The binder, a nanobody, covered a largely hydrophobic surface of the portal protein, where several helical segments lay beside an exposed strand.

The target sequence was: MISSLYKFLNNNPLLVQLIGQNRVFPIFTTDTSKPSLVYNAKSLKAEVSTYEILFSINIIWTNFDTILQIEKILNQLLHFADSSIFCNLDNYIFNSLNAGGTSCIYNPQDKRYEYTINYKITYKEN

The starting nanobody was: QVQLVESGGGLVQAEGSLRLSCLVSGDKFSDAIMGWYRQAPGKQREFVARIMTKGAYAYADSVRGRFTISKDNSKKTLYLQMGSLQPEDTAVYYCRLEDLDDYWGQGTQVTVSS

Backbone model:
Amino acid sequence: MISSLYKFLNNNPLLVQLIGQNRVFPIFTTDTSKPSLVYNAKSLKAEVSTYEILFSINIIWTNFDTILQIEKILNQLLHFADSSIFCNLDNYIFNSLNAGGTSCIYNPQDKRYEYTINYKITYKEN
Amino acid sequence: QVQLVESGGGLVQAEGSLRLSCLVSGDKFSDAIMGWYRQAPGKQREFVARIMTKGAYAYADSVRGRFTISKDNSKKTLYLQMGSLQPEDTAVYYCRLEDLDDYWGQGTQVTVSS
């Protein structure tokens, strides 16, 4: 599932237009030349046929208006306002929603914002 | 300027089929997130189907297995193939295109008779 989510974000044309090619990274990146999306996944539940993860995306950039445009696209892709909405992706069916707890810090050493959005993703294999 | 024009609605018998079309003017079609919504009389507009990227699509539970969303980039047209139609599918169907802006069509009426 995590690799499917990575490819889904990394190849999204609306995101690529704002952040450039290959700007989605696991855990950490030191490349500050362009906007970065750094993701982390945490397992919340594993039941017989379904799994639940917390998928956190940290947007790192200097321009806050660009960060808000990236957030808008991320919510279009990963915020399903209705729990009955399911997306087919590779061999998975999933629901995703913005779980709240959005946070922002400013790093004065790097002169960059770090904007974190949390998605609760429930998925199963087809 | 982006404009959306729906067509293909009409009256159909229960268990019948229809194909809705949404013609898009402008250059945003290939990269945009597109979808179909519907509004029955006295109800709120509800999600039907959405196509986000190649191989990534979503359906409401009520239409999964009966409806198919697709795009034809050469014709700049979004489709909704509706099968096994039931009276509860009766609604005005709206096309939606999302990028940094949000665009809606005017809607097309679908009426399913019992």

All structures and changes in binding were computed predictions, with nothing measured in the laboratory. Residues are numbered sequentially along each chain, not by an antibody convention.

At the start, CDR1 and CDR3 lay against the target's helices, while CDR2 reached from them to the strand, pairing its backbone with target F86 and N88. Each round modified the incumbent, meaning the best design up to that point.

## Round 1: L100F

In CDR3, L100 rested against target Q69 and I73 and hydrogen-bonded through its backbone to K72. With L100F, the design was predicted to bind better and became the incumbent.

The phenylalanine kept the I73 contact and the K72 bond, but left Q69 for target L14, Q17 and L18. Binder D99 also came against L14. The larger, flat ring probably helped by bridging two helical segments and covering nonpolar surface between them.

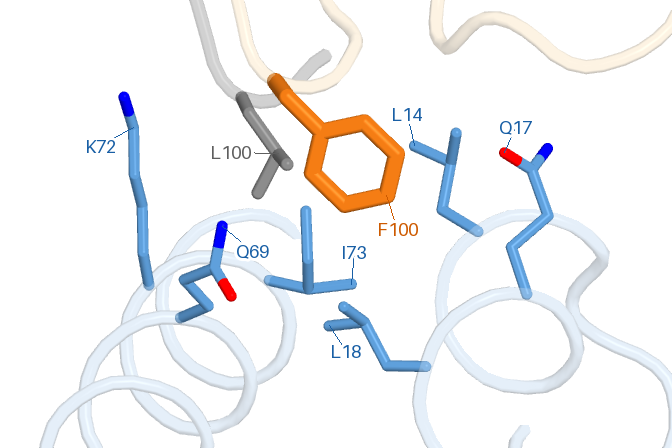
L100F, with the old side chain in gray, the new one in orange, and target L14, Q17, L18, Q69, K72 and I73 in blue. In every panel, a dashed line is a polar contact in that particular model; the text counts only contacts that most of the models share.

## Round 2: R50L

R50L removed a CDR2 arginine that lay against target Q76 and hydrogen-bonded to its backbone. The variant ranked far worse and was discarded.

It could not be placed reliably on the target, so its contacts were unknown. A leucine side chain cannot donate a hydrogen bond, and the arginine's bond may have been an important anchor.

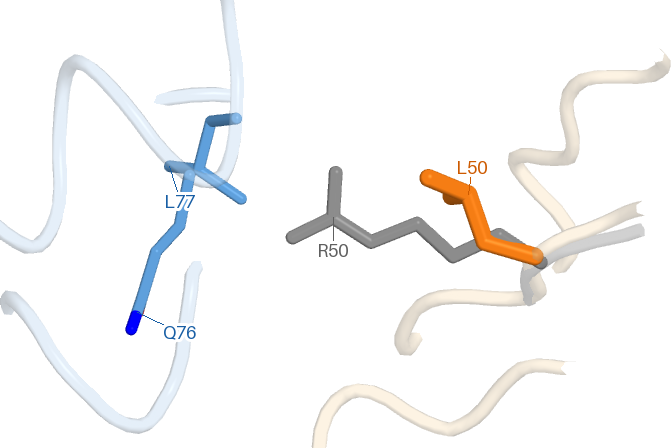
R50L beside target Q76 and L77.

## Round 3: D31Y

D31 in CDR1 touched target P13 and, in the incumbent, hydrogen-bonded to Q17. Predicted binding was weaker after D31Y, and the aspartate stayed.

The tyrosine lay across target P13, L14 and Q17 without that bond. Binder F100 lost its contact with Q17, and framework residue D61 lost a backbone bond to target S84. The added ring may have competed with F100 for room around Q17.

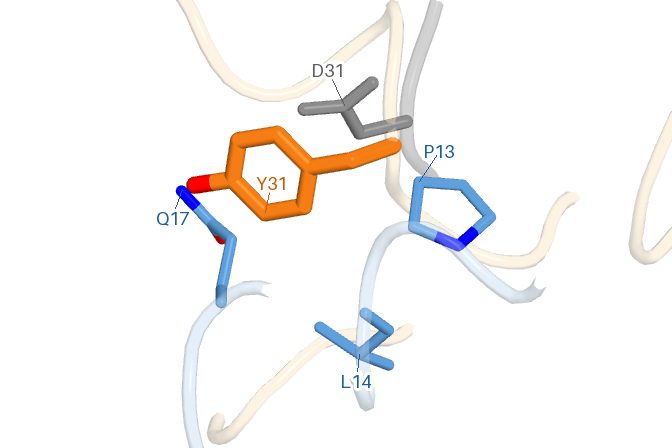
D31Y with target P13, L14 and Q17.

## Round 4: F100S

F100S put a small polar side chain in place of the ring that contacted target L14, Q17, L18 and I73. This design ranked lower than the incumbent.

Serine retained only the backbone bond to target K72. Binder I33 also parted from target L77, binder D99 from L14, and binder D61 from S84. The backbone bond alone was apparently no substitute for the ring's hydrophobic packing.

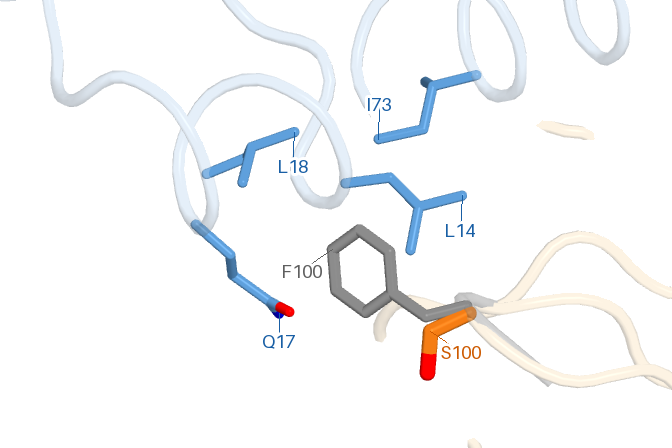
F100S among target L14, Q17, L18 and I73.

## Round 5: T53A

T53A shortened a CDR2 residue that only grazed target N12 and P13. The ranking was essentially unchanged, and the incumbent stood.

The alanine made no consistent contact, while binder M52 gained one with target F80. The threonine therefore seemed to contribute little.

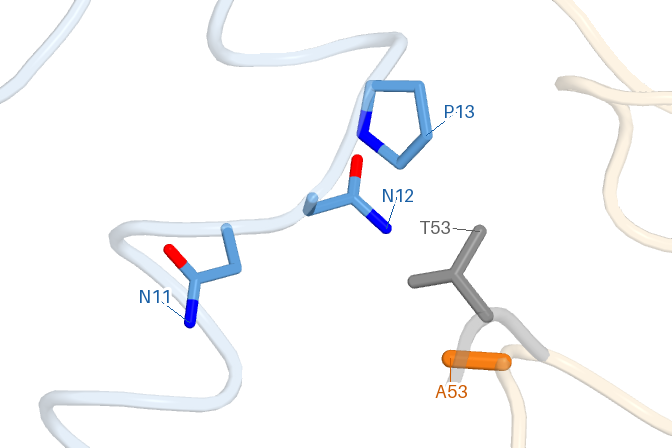
T53A near target N11, N12 and P13.

## Round 6: D31M, M52L and A56L

This round combined D31M, M52L and A56L. D31 had touched target P13 and bonded to Q17, while in CDR2, M52 had contacted target F8 and L77, and A56 had met F8. The combination was predicted to bind far worse and was dropped.

M31 touched P13 and Q17 without a hydrogen bond, L52 reached only F8, and L56 spread over target F8, C87 and L89. Binder D99 and F100 both lost target L14, and binder Y57 no longer rested against N88. The lost polar bond and the shorter reach at position 52 were plausible causes, but no single substitution could be blamed.

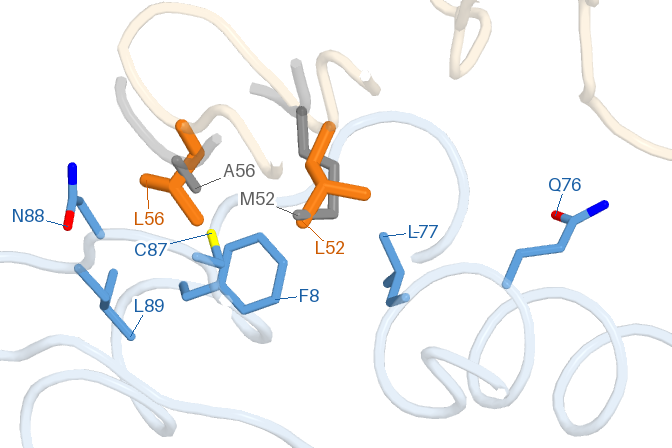
M52L and A56L with target F8, Q76, L77, C87, N88 and L89.

## Round 7: D99E

D99E lengthened the acidic CDR3 residue lying against target L14. The variant ranked worse and was not kept.

The glutamate still touched L14 and made a backbone hydrogen bond to target Q76, while the bond from binder D61 to target S84 disappeared. These modest changes did not clearly explain the result.

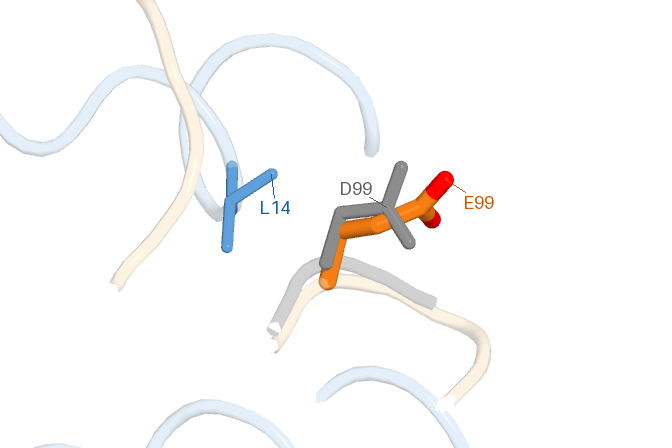
D99E beside target L14.

## Round 8: D31N, Y57T and F100L

D31N altered the residue bonded to target Q17, Y57T altered one that lay against target N88 and paired with its backbone, and F100L removed the ring spanning target L14, Q17, L18 and I73. Together they weakened predicted binding, and none was retained.

N31 kept only its contact with target P13, and T57 only its backbone bond. L100 returned to its starting contacts, and binder D99 lost target L14. Undoing round 1 probably accounted for some of the decline, although the other substitutions may have contributed.

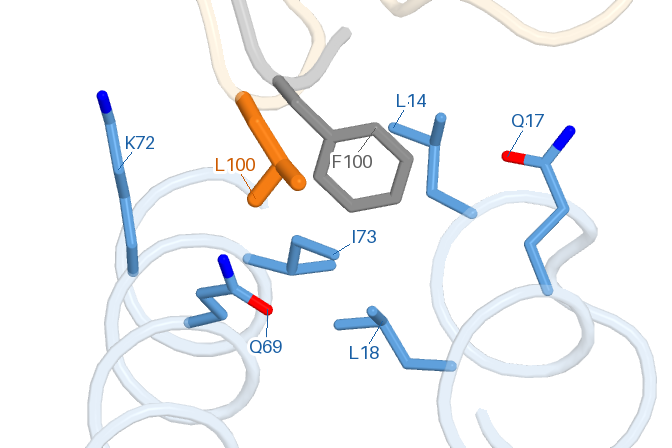
F100L with target L14, Q17, L18, Q69, K72 and I73.

## Round 9: A58F

A58 sat against target C87, between the two CDR2 residues that paired with the target strand. After A58F, the design ranked lower, so alanine remained.

The ring touched target F80, I85 and C87, but the backbone bonds from binder Y59 to target F86 and from binder D61 to S84 were lost, as was the contact of binder I33 with L77. Its bulk probably pushed the paired backbones apart, costing more than the added packing returned.

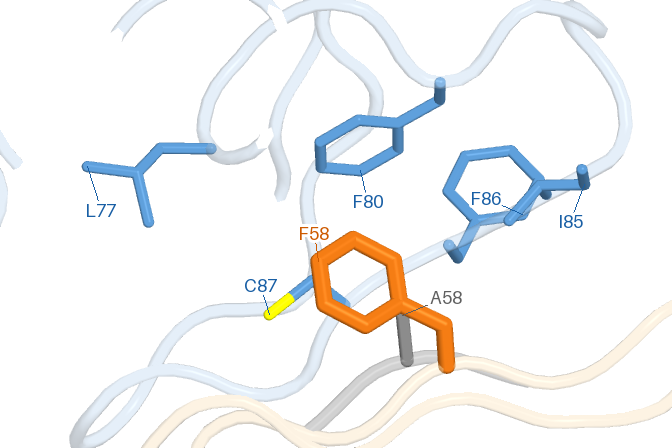
A58F among target L77, F80, I85, F86 and C87.

## Round 10: F100W

F100W enlarged the ring lodged among target L14, Q17, L18 and I73. Predicted binding was far weaker, and the substitution was rejected.

Tryptophan touched target L18, Q69 and I73 and kept the K72 bond, but missed L14 and Q17. Binder I33 lost target L77, and binder D99 lost L14. The fused rings seemed too large to sit as phenylalanine had, suggesting that shape mattered more than aromatic character alone.

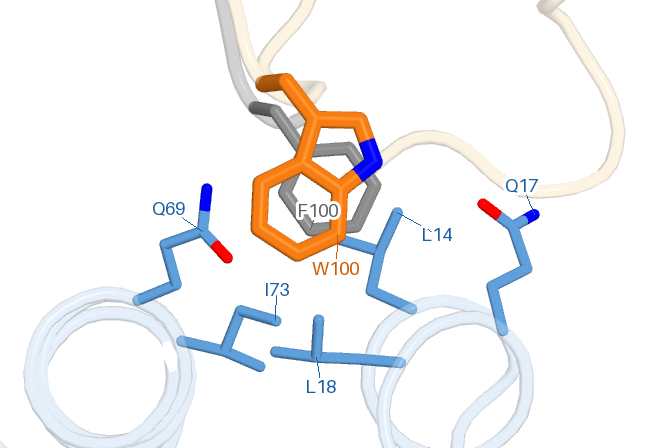
F100W with target L14, Q17, L18, Q69 and I73.

## Round 11: F100I

F100I exchanged the same ring, with its contacts on both helical segments, for a branched aliphatic side chain. The design was predicted to bind worse, and F100 was kept.

Like serine, isoleucine preserved only the backbone bond to target K72, and binder D99 again lost target L14. Hydrophobicity appeared insufficient without the reach and shape to fill the site.

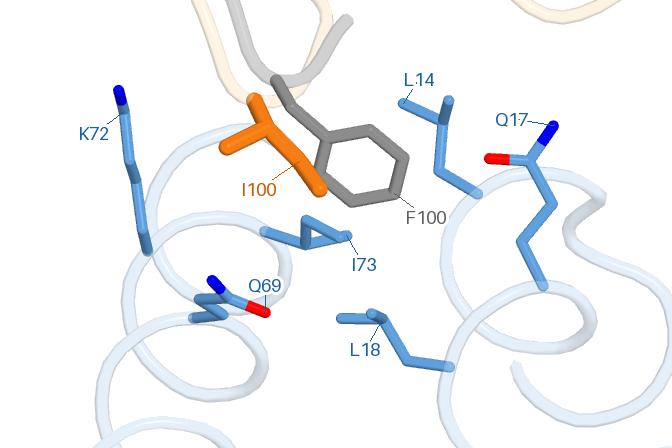
F100I among target L14, Q17, L18, Q69, K72 and I73.

## Round 12: I33S, Y59F and D99S

I33S, Y59F and D99S were made together. I33 had contacted target L14, Q76 and L77, Y59 had paired with the backbone of F86, and D99 had touched L14. The variant ranked about level with the incumbent and did not replace it.

S33 merely brushed L77, F59 lay loosely by target I85 and F86, and S99 made a backbone bond to Q76. Binder M52 lost L77, and binder D61 lost its bond to target S84. The contacts did not explain why so much loss was tolerated, and opposing effects could not be excluded.

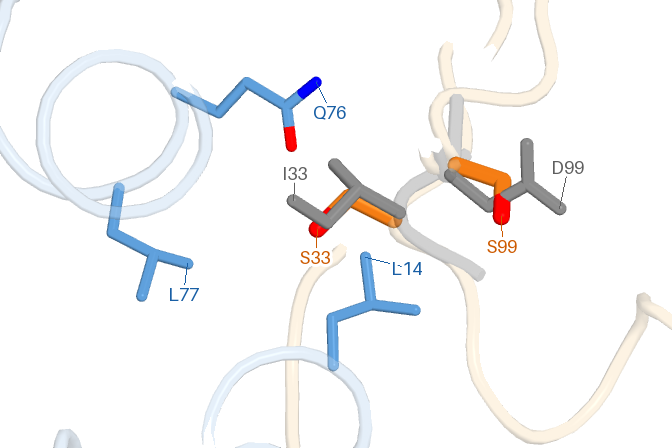
D99S and I33S with target L14, Q76 and L77.

## Round 13: A56I

A56I enlarged the CDR2 alanine that touched target F8. The design ranked higher and became the incumbent, now carrying L100F and A56I.

Isoleucine held F8 and extended to target L89. Binder M52 gained target F80 and binder T53 gained F8, although binder Y57 stopped resting against N88. Fuller coverage of this hydrophobic patch was the likely benefit. Leucine had also reached L89 in round 6, where either its different shape or the accompanying substitutions may have prevented a gain.

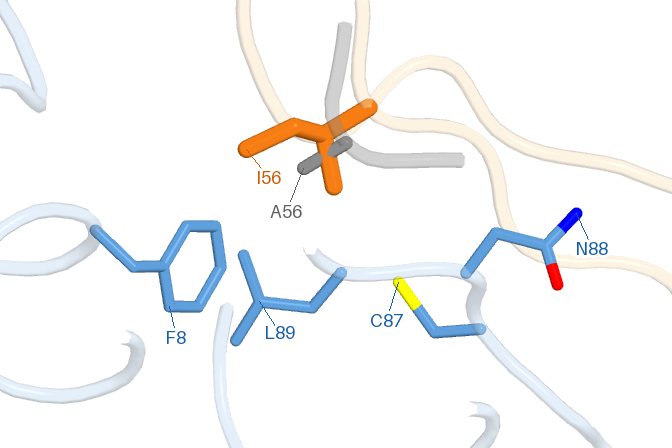
A56I beside target F8, C87, N88 and L89.

## Round 14: D99N

In the new incumbent, D99 touched target L14 and made a backbone bond to Q76. D99N, which removed the charge at similar size, left predicted binding about the same and was not adopted.

Asparagine kept the bond but lost the L14 contact. The negative charge thus appeared dispensable.

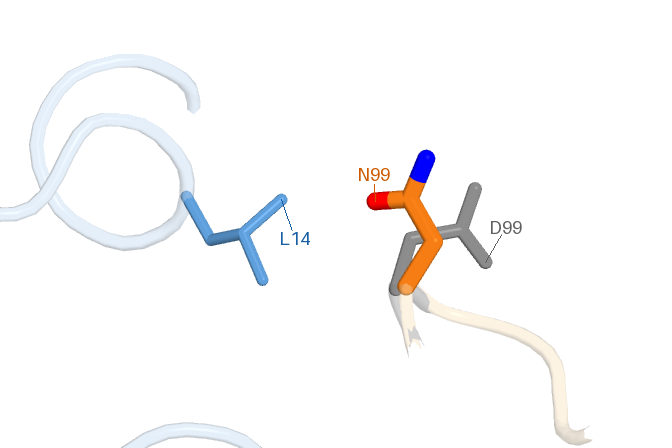
D99N near target L14.

## Round 15: Y57N

Y57N replaced a tyrosine whose only remaining contact was its backbone pairing with target N88. The ranking hardly moved, and the incumbent was retained.

Asparagine made the same pairing, as threonine had in round 8. This position seemed to act mainly through its backbone.

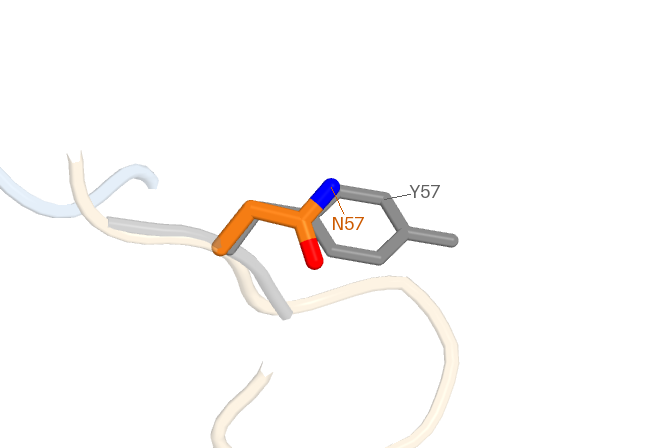
Y57N, with no target residue close enough to be drawn.

## Round 16: Y59P

Y59P placed proline where the binder's backbone paired with that of target F86. The variant ranked far lower and was set aside.

No dependable binding arrangement emerged. Proline lacks an amide hydrogen and restricts the backbone, so it probably disrupted the strand pairing or the nanobody's local fold. Phenylalanine, tolerated here within the round 12 combination, imposed neither constraint.

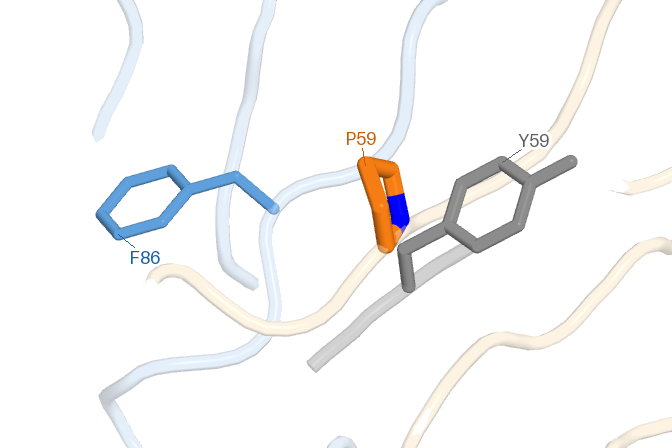
Y59P beside target F86.

## Round 17: T53A, E98Q and D99Y

This round joined T53A with E98Q and D99Y. T53 had touched target F8, E98 had lain against Q76, and D99 had contacted L14 while bonding through its backbone to Q76. The design was predicted to bind better, and all three substitutions were kept.

A53 had no lasting contact, and Q98 only skimmed L14 and Q76. Y99 preserved the aspartate's interactions and added a hydrogen bond to target Q17, while binder D31 lost its own bond to that residue. Binder I33 lost L14, and binder R50 lost its packing against Q76 but kept the hydrogen bond. Tyrosine's ability to cover L14 while reaching Q17 offered a plausible explanation, but its effect was not isolated.

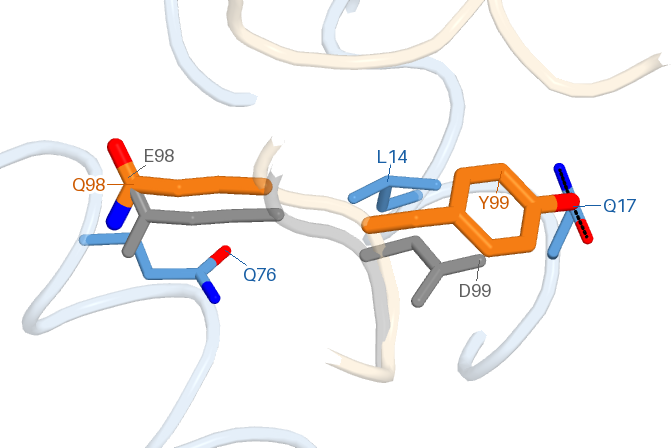
D99Y and E98Q with target L14, Q17 and Q76.

## The resulting design

The best design overall carried T53A, A56I, E98Q, D99Y and L100F. It ranked far better than the starting nanobody, and its interface was predicted with confidence.

Its sequence was: QVQLVESGGGLVQAEGSLRLSCLVSGDKFSDAIMGWYRQAPGKQREFVARIMAKGIYAYADSVRGRFTISKDNSKKTLYLQMGSLQPEDTAVYYCRLQYFDDYWGQGTQVTVSS

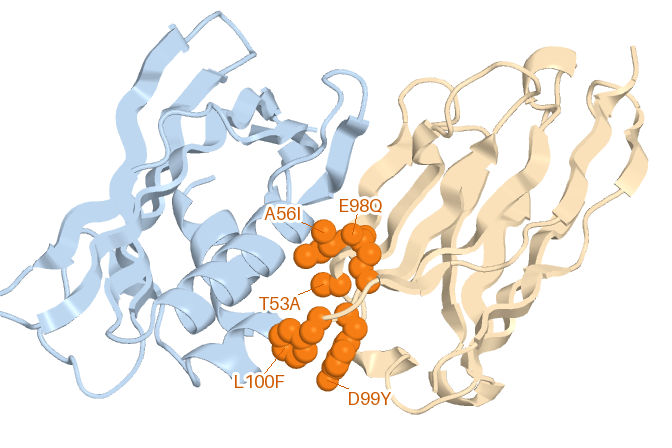
The whole final complex, with the target in pale blue, the binder in pale orange, and side chains that differ from the start as orange spheres.

## What the predictions favored

On the helices, the predictions favored phenylalanine at binder position 100, spanning target L14, Q17, L18 and I73. Serine, leucine and isoleucine ranked lower, and tryptophan far lower. They also favored keeping binder R50 bonded to the backbone of target Q76. Each improved design offered target Q17 a hydrogen-bonding partner, either D31 or Y99.

Near the strand, they favored isoleucine at position 56 against target F8 and L89, with binder M52 retained over F8 and L77, although M52 was never changed alone. Binder positions 57, 59 and 61 paired through their backbones with target N88, F86 and S84, and the side chain at 57 could vary. The substitutions to avoid along this stretch were those likely to disturb the pairing: a bulky ring in place of the small A58, and proline at position 59.